Interviewer: The target is a leucine-rich repeat protein from Cannabaceae: MLHIGGQIPTFTRLTDEPLKHIKYLPNSTYIHLYQAYDGEQQHFEEDGFQTLKELLLGKLDGLKVVKIDRGALQLLEEFEVEDCLLMQEIPSNIEQLPSLKSLQIKDMPREFMAGLQPNTGSNYSKIKHITSVAIQ

The starting binder is an antibody Fv: VH: EVQLQQFGAELVKPGASVKISCKASGYISLADFIDWVKQSHGKSLEWIGDIIFRRGETVYNQKFKGKATLTVDKSSSTAYMELRSLTSEDTAIYYCARRHFWIMDHWGQGTSVTVSS VL: DIVMTQSPSSLSVSAGEKVTMSCKSSQSLYIEELGLNFLAWYQQKPGQPPKLLISGASDRYSGVPDRFTGSGSGTDFTLTISSVQAEDLAVYYCQNMIPGQPTFGAGTKLELK

The predicted pose of the binder on its target:
């Protein structure tokens, strides 16, 4: 399922980088992907997705990597990831997102979760500035 | 995981309004809706509408436009449905259900609304 | 509106018997883009809210016993209880799961002899 801009859900099957297809919706405010992607990488290109406020990546069985280029996602406020079983770590550039205030993580792989543990997680420093973090 | 709390009964007069609540506890996803469903005694289930919990955006069954108003209060994690201009046809049990994407997997216990003079 | 038609309206069987019930939609519920049938089955016991049994026509929800099986595609769907237990006394509803336009069948009432 693909939910864009607060509109009624549009069912779009995305077989390659789904964000390339979403570029045809340049004023998107909300993107929720659930089971709609079987590729290994999501790439938010430099200065891309300037109006996006919410991003949800759910049950994307092939997804391994989310890459965020400099200047992408400047207005993103809420990021949720759930049940992406091949995704081993949080995006490395997440700490550079200036508007991000809520991060929600559910049912992610053990190594993904371990990397976010306070004091012991190798990626904890990337999320410690975020106002609201929920990990389940 | 998610639990939905509804109060059990409301007795109201014809022409009045009632506002019933649905308090959510547990994890609330960006993809979570509260759907409202009417069940008259001995009858099937009838969808009233939904509301996106985090944003408050609504979709209504055309039959219930003008009858029902859906709102959320994010600070108390509570969804509300107001029914206006009540008649005997509005006597029913009203359920809230959490829908994660398209799956209504958690239901409240229902609120019985009885419209009687 | 998608009309959901369930049959029979009621069933009376002995414990341990196999039960099948039908749900037919006025339009296909198969969404090719997702490879999914947008059909759910619910159990409603007396005095209780509906409880989700099956989503996606055949996907058994967590905690639902193996004796409940959903099948079918497109417009024709079946719920099967392989060996009815006393606790299965309920009304069973099918539902069109399409967001913004969900509709329910009239239900099949299961009674034990």
């Amino acid at each position: 399922m693909l939910h864009i801009g607060g509109q009624i859900p549009t069912f779009t099957r995305l077989t390659d980088e789904p964000l390339k297809h979403i570029k045809y919706l340049p004023n998107s405010t909300y993107i929720h992907l659930y089971q709609a992607y079987d590729g290994e990488q999501q790439h938010f290109e430099e200065d891309g997705f300037q109006t996006l406020k919410e991003l949800l990546l759910g049950k994307l069985d092939g997804l391994k990597v989310v890459k965020i280029d400099r200047g992408a996602l400047q207005l993103l406020e809420e990021f949720e990831v759930e049940d992406c079983l091949l995704m081993q770590e949080i995006p490395s550039n997440i700490e550079q997102l200036p508007s991000l205030k809520s991060l929600q993580i559910k049912d992610m792989p053990r190594e993904f979760m371990a990397g976010l543990q306070p004091n012991t997680g190798s990626n904890y420093s990337k999320i410690k500035h975020i106002t609201s973090v929920a990990i389940q | 995981e998610v639990q939905l709390q509804q109060f059990g009964a409301e007795l109201v007069k014809p022409g009045a309004s009632v506002k019933i609540s649905c308090k959510a506890s547990g994890y609330i996803s960006l993809a979570d809706f509260i759907d409202w469903v009417k069940q008259s005694h001995g009858k099937s289930l009838e969808w009233i509408g939904d509301i996106i919990f985090r944003r408050g955006e609504t979709v209504y069954n055309q039959k219930f436009k003008g009858k029902a108003t859906l709102t959320v209060d994010k600070s108390s994690s509570t969804a509300y449905m107001e029914l206006r201009s009540l008649t005997s046809e509005d006597t029913a049990i009203y359920y809230c259900a959490r829908r994660h994407f398209w799956i209504m997997d958690h239901w409240g216990q229902g609120t019985s609304v009885t419209v009687s003079s | 509106d998608i009309v959901m038609t369930q049959s029979p309206s009621s069933l009376s069987v002995s414990a341990g018997e196999k039960v099948t019930m039908s749900c037919k939609s006025s339009q296909s519920l198969y969404i090719e883009e997702l490879g999914l049938n947008f059909l759910a089955w619910y159990q409603q016991k007396p005095g209780q809210p509906p409880k989700l049994l099956i989503s996606g026509a055949s996907d058994r929800y967590s905690g639902v016993p193996d004796r409940f099986t959903g099948s079918g595609s497109g417009t024709d769907f079946t719920l099967t209880i392989s060996s009815v237990q006393a606790e299965d006394l309920a009304v069973y509803y099918c539902q069109n799961m399409i967001p913004g336009q969900p509709t329910f069948g009239a239900g099949t009432k299961l009674e034990l002899k």

Where do they meet?

Designer: Heavy-chain loops cover target strands carrying the acidic Glu54, Glu78, Glu80 and Glu82, while light-chain loops gather around target Phe11. Binder residues take H: or L:, numbered sequentially along each chain; unprefixed residues are the target's. All structures and binding changes here are computed, with nothing measured in a lab. Each design builds on the best so far, the template.

Interviewer: If we swap H:Arg54 to Ile, does the binder hold on any differently?

Designer: Yes, it is predicted to lose hold. Arginine forms a salt bridge with Glu78 and a hydrogen bond to Gln104. Isoleucine can make neither, which may be why no reliable pose emerges.

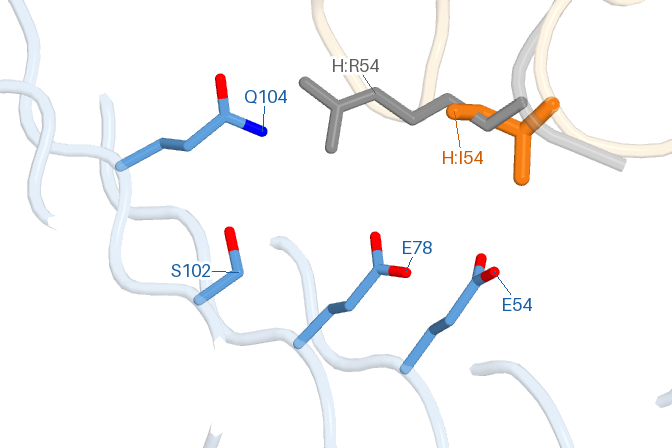
H:Arg54 to Ile near Glu54, Glu78 and Gln104, with the old side chain gray, the new orange and target residues blue. Only one of the repeated predictions is pictured each time, with dashes for its possible hydrogen bonds; some don't hold up in repeat predictions, and the text doesn't count them.

Interviewer: Say we engineer in L:Gln101 to Leu. Gain, loss or no real change?

Designer: No real change is predicted. Neither side chain keeps steady contact with the target, though elsewhere H:Leu30 leaves Leu56. The template stays.

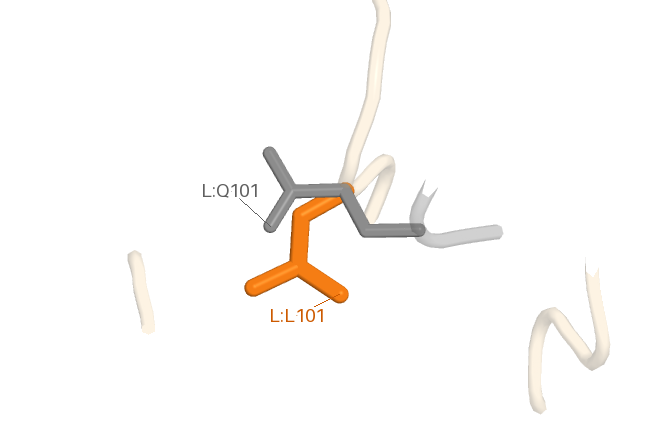
L:Gln101 to Leu, with no target residue close enough to draw.

Interviewer: After H:Tyr27 to Thr, H:Leu30 to Gln and L:Phe38 to Met together, how well does it bind?

Designer: Less well, by prediction. In the template, the tyrosine hydrogen-bonds to Glu80 and lies against Gln104, Lys106 and Gln136; the leucine nestles among Glu54, Leu56, Glu78 and Glu80; and the phenylalanine touches Phe11. This design's placement is uncertain, and no single substitution can be blamed.

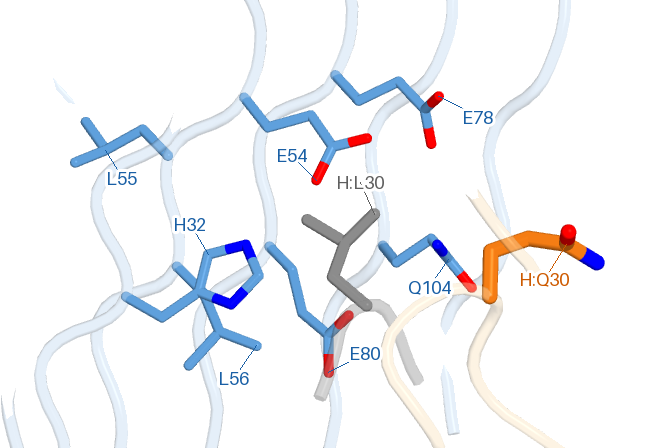
H:Leu30 to Gln, laid onto the template's pose, near Glu54, Leu56, Glu78 and Glu80.

Interviewer: Does H:Leu30 to Pro alone change the hold?

Designer: Not really, in the prediction. Proline keeps only the Glu78 contact and, lacking an amide hydrogen, cannot donate a backbone hydrogen bond to Glu80. But the binder shifts: H:Tyr27 now bonds to Gln104 instead of Glu80, and H:Arg55 bonds to Tyr30, perhaps compensating. Leucine stays.

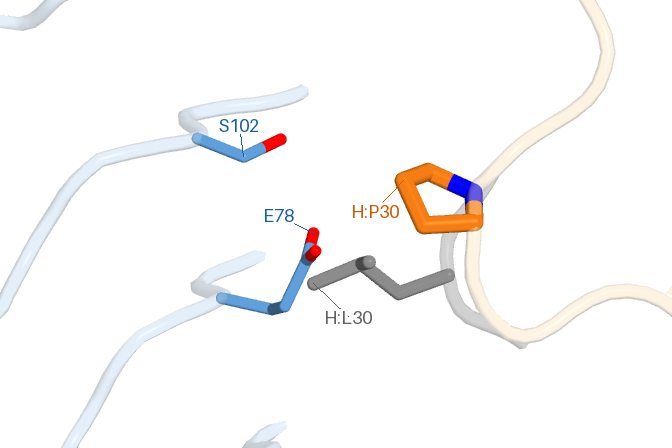
H:Leu30 to Pro near Glu78, with the old binder laid onto the new pose.

Interviewer: Say we make H:Arg55 to Thr. Gain, loss or neither?

Designer: A predicted loss. Arginine rests against Tyr30 and pairs its charge with Glu54. Short, neutral threonine probably cannot replace either interaction, and the complex has no dependable arrangement.

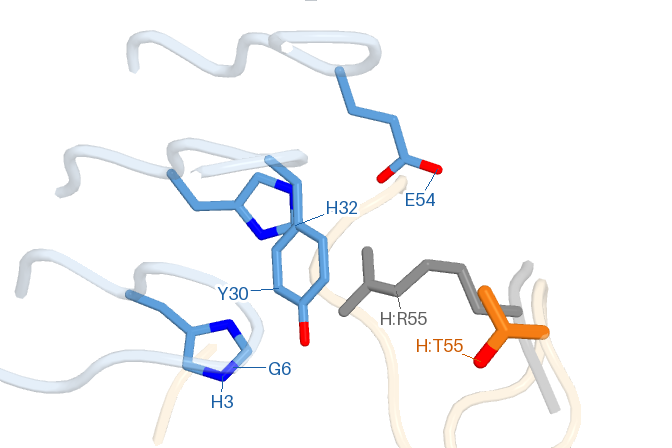
H:Arg55 to Thr near Tyr30 and Glu54.

Interviewer: How does it bind after H:Ser29 to Asp?

Designer: Far less well, the prediction says, with no trustworthy pose. Serine hydrogen-bonds to Glu80. Aspartate would put a negative charge beside that carboxylate, so repulsion is the likely cause.

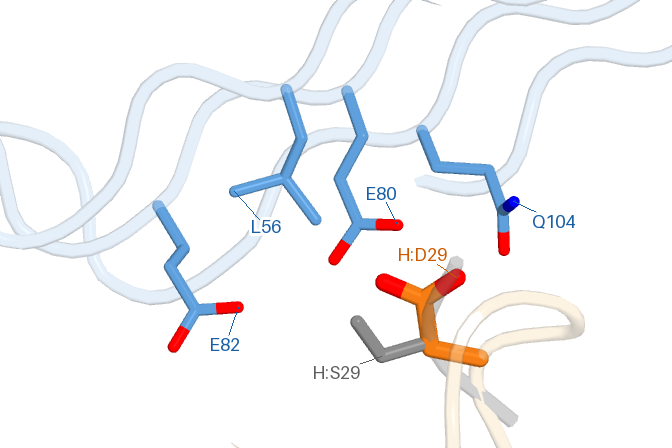
H:Ser29 to Asp, laid onto the template's pose, near Glu80 and Glu82.

Interviewer: If we swap L:Phe38 to Leu, is the hold any different?

Designer: Yes, it is predicted to hold on better. Leucine still touches Phe11, and H:Trp102 now reaches Phe11 and Gln35, although L:Leu34 loses Met1. The smaller hydrophobic side chain may leave room for the tryptophan to settle. This becomes the template.

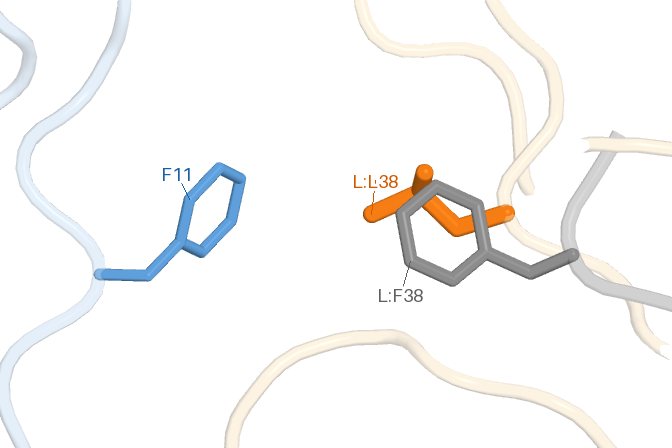
L:Phe38 to Leu beside Phe11.

Interviewer: Say we introduce H:Arg54 to Asn. Gain, loss or no real change?

Designer: A predicted gain, which we carry forward. Arginine's links to Glu78 and Gln104 give way to asparagine's hydrogen bonds with Glu54 and Glu78. H:Leu30 also gains Phe79 and Gln104, and H:Glu57 bonds to the Gly6 backbone. Taken with isoleucine, this suggests the position needs a hydrogen-bond donor more than a positive charge.

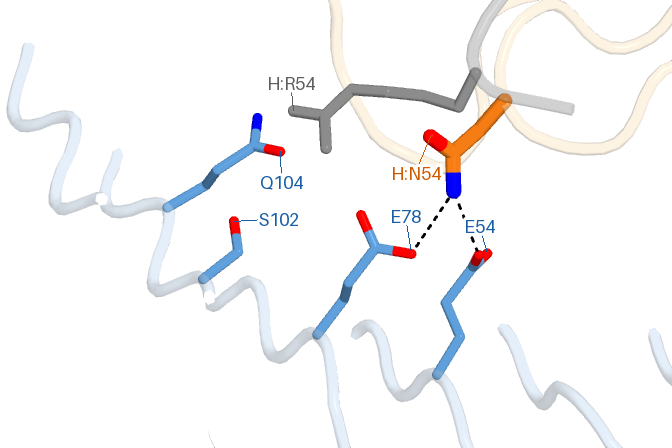
H:Arg54 to Asn near Glu54, Glu78 and Gln104.

Interviewer: After H:Leu30 to Met, L:Ile31 to Val and L:Pro99 to Gly, how well does it bind?

Designer: Much less well, according to the prediction. Methionine adds His32, Leu55 and Leu56 while losing Gln104, but the smaller light-chain residues both let go of Phe11, and the glycine misses Pro9 too. The binder shifts. Loosening around Phe11 could be responsible, though the substitutions cannot be separated.

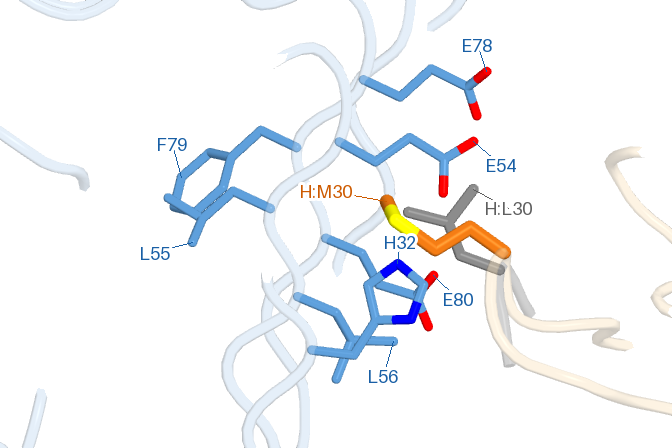
H:Leu30 to Met near His32, Leu55, Leu56 and Glu80.

Interviewer: With H:Phe33 to His, H:Ile52 to Trp and L:Met97 to Gln, does it hold on differently?

Designer: Yes, better in the prediction, and all three enter the template. Isoleucine only grazes His3, Tyr30 and His32, whereas tryptophan's broad ring lies against them and Glu54. H:His33 gives up phenylalanine's contact with His3, and L:Gln97, like the methionine, has no steady partner. Elsewhere L:Pro99 gains Met1 and H:Glu57 loses Tyr30. The tryptophan is a plausible contributor, but nothing isolates it.

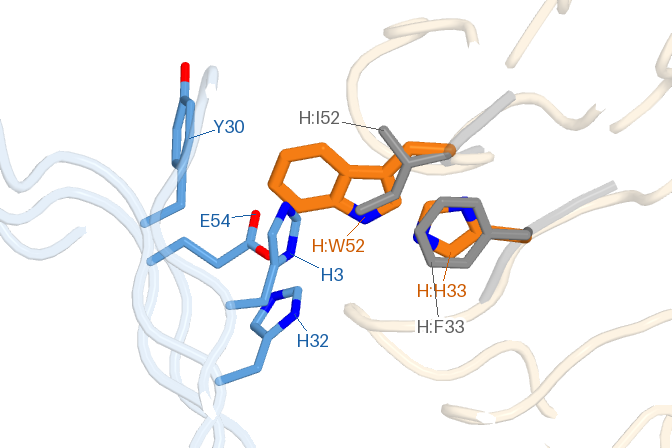
H:Ile52 to Trp and H:Phe33 to His near His3, Tyr30, His32 and Glu54.

Interviewer: Say we engineer in H:Leu30 to Lys. Gain, loss or neither?

Designer: A large predicted loss, despite the acidic surroundings. Lysine keeps the backbone bond to Glu80 and adds a hydrogen bond to Gln104, but forms no salt bridge and loses leucine's packing against Phe79 and Glu80. The H:Ile28 backbone releases Gln104, and H:Trp52 leaves Glu54. Enclosing an unpaired charge may be costly.

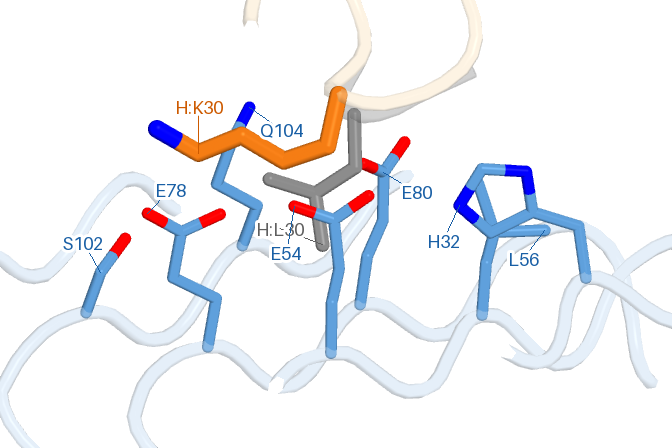
H:Leu30 to Lys near Glu54, Glu78, Glu80 and Gln104.

Interviewer: How well does it bind after L:Glu33 to His?

Designer: About as well as before, by prediction. Glutamate touches Phe11, Thr12 and Arg13, with a backbone hydrogen bond to Arg13. Histidine merely leans against Arg13, so the other contacts seem dispensable. Glutamate stays.

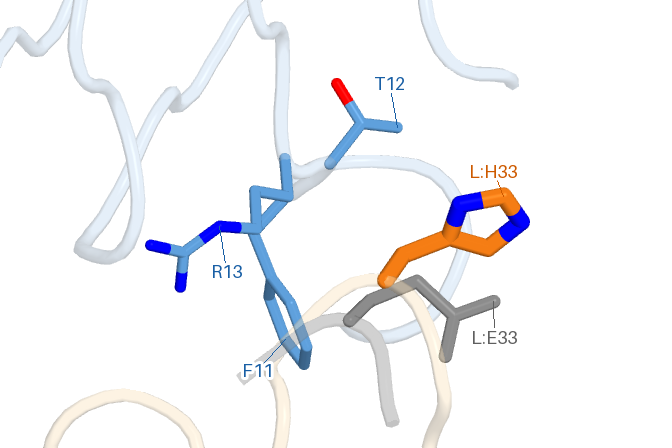
L:Glu33 to His near Phe11, Thr12 and Arg13.

Interviewer: Does swapping H:Tyr27 to Phe alter the hold?

Designer: Not really; the prediction is much the same. The hydrogen bonds to Glu80 and Gln104 disappear, but the ring still covers Gln104, Lys106, Ala134 and Gln136, and adds Ile105. The ring apparently matters more than the hydroxyl. The template keeps tyrosine.

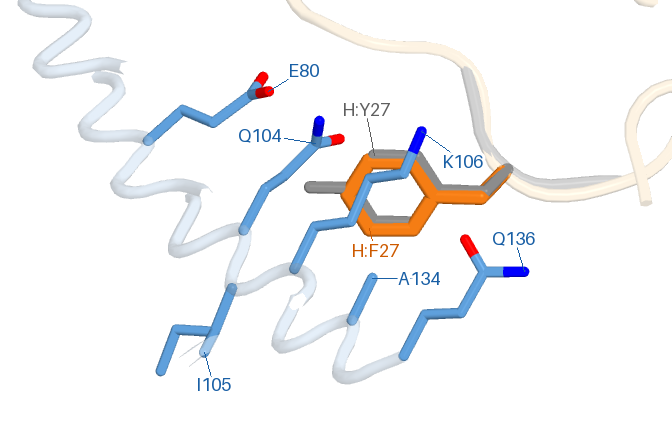
H:Tyr27 to Phe near Glu80, Gln104, Ile105 and Lys106.

Interviewer: Say we combine H:Tyr27 to Phe, H:Leu30 to Glu and H:His100 to Ser. Gain, loss or neither?

Designer: A large predicted loss, leaving the pose unresolved. Phenylalanine alone is tolerated, so suspicion falls on the others. Glutamate would replace leucine amid Glu54, Glu78 and Glu80, inviting repulsion, and serine may be too short to keep histidine's hydrogen bond and packing with Glu82.

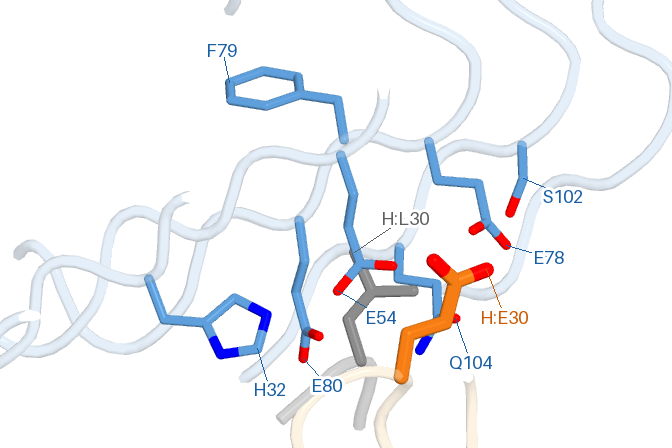
H:Leu30 to Glu, laid onto the template's pose, near Glu54, Glu78 and Glu80.

Interviewer: After H:Glu57 to His, how does it bind?

Designer: About the same, in the prediction. Glutamate's hydrogen bond to the Gly6 backbone goes, and histidine just brushes Gly6 and Tyr30. That bond seems to contribute little. The template is unchanged.

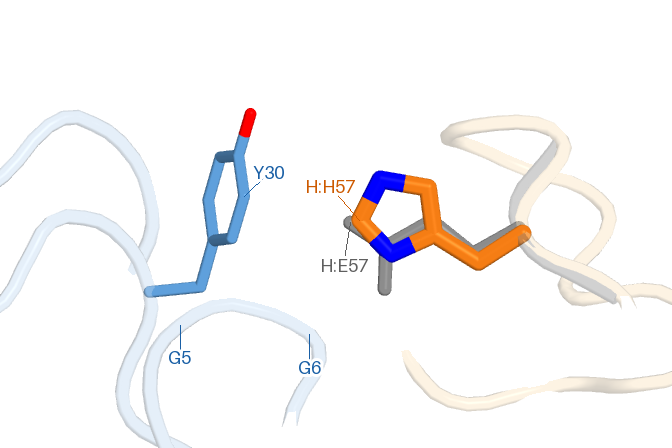
H:Glu57 to His near Gly5, Gly6 and Tyr30.

Interviewer: If we swap H:Leu30 to Asn, does it hold on any differently?

Designer: Yes, it is predicted to lose hold. Asparagine hydrogen-bonds to Glu78, Glu80 and Gln104, but of leucine's packing partners it retains only Glu54. As with lysine, H:Tyr27, H:Ile28 and H:Trp52 lose contacts. Polar bonds apparently do not repay the lost nonpolar fit, which agrees with nonpolar proline being tolerated on an earlier template.

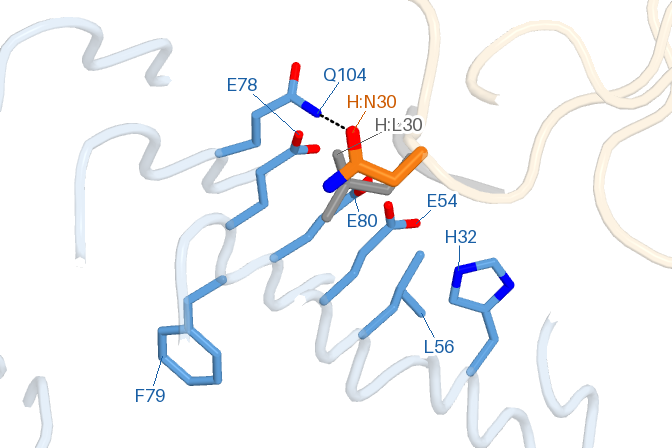
H:Leu30 to Asn near Glu54, Glu78, Glu80 and Gln104.

Interviewer: Say we make H:Asn54 to Glu. Gain, loss or no real change?

Designer: A large predicted loss. Where asparagine donates hydrogen bonds to Glu54 and Glu78, glutamate faces them with a like charge. Repulsion probably unsettles the neighbors too, since H:Leu30 loses Phe79 and Gln104.

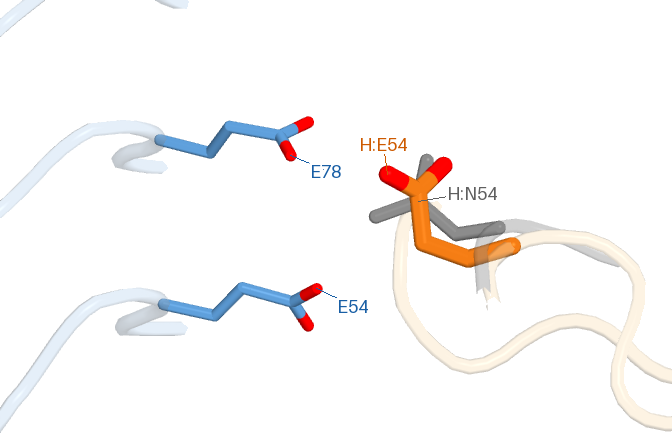
H:Asn54 to Glu near Glu54 and Glu78.

Interviewer: Which design is best overall?

Designer: The template carrying L:Phe38 to Leu, H:Arg54 to Asn, H:Phe33 to His, H:Ile52 to Trp and L:Met97 to Gln. It is predicted to bind far better than the start, with a confidently modelled interface: VH: EVQLQQFGAELVKPGASVKISCKASGYISLADHIDWVKQSHGKSLEWIGDIWFNRGETVYNQKFKGKATLTVDKSSSTAYMELRSLTSEDTAIYYCARRHFWIMDHWGQGTSVTVSS VL: DIVMTQSPSSLSVSAGEKVTMSCKSSQSLYIEELGLNLLAWYQQKPGQPPKLLISGASDRYSGVPDRFTGSGSGTDFTLTISSVQAEDLAVYYCQNQIPGQPTFGAGTKLELK

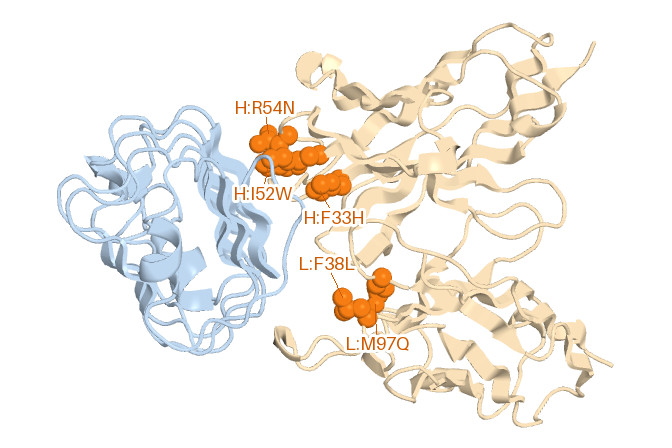
The final complex, with the target pale blue, the binder pale orange and the substituted side chains as orange spheres.

Interviewer: What does this target want from a binder?

Designer: The predictions favor meeting its acidic strands with hydrogen-bond donors and a well-placed positive charge: H:Ser29 at Glu80, H:Asn54 and H:Arg55 at Glu54 and Glu78, and perhaps H:His100 at Glu82. Between these they favor nonpolar H:Leu30, with an aromatic ring at H:27 over Gln104 and Lys106.

The best design also lays H:Trp52 across His3, Tyr30 and His32, and H:Phe101 and H:Trp102 against Met1 and Tyr34, though none is tested alone. Around Phe11, the predictions favor a hydrophobic cluster of L:Ile31, L:Leu34, L:Leu38 and L:Pro99. L:33, L:101 and H:57 appear more forgiving.

They argue against acidic side chains at H:29 or H:54, charged or polar ones at H:30, and removing the donor at H:54 or the arginine at H:55.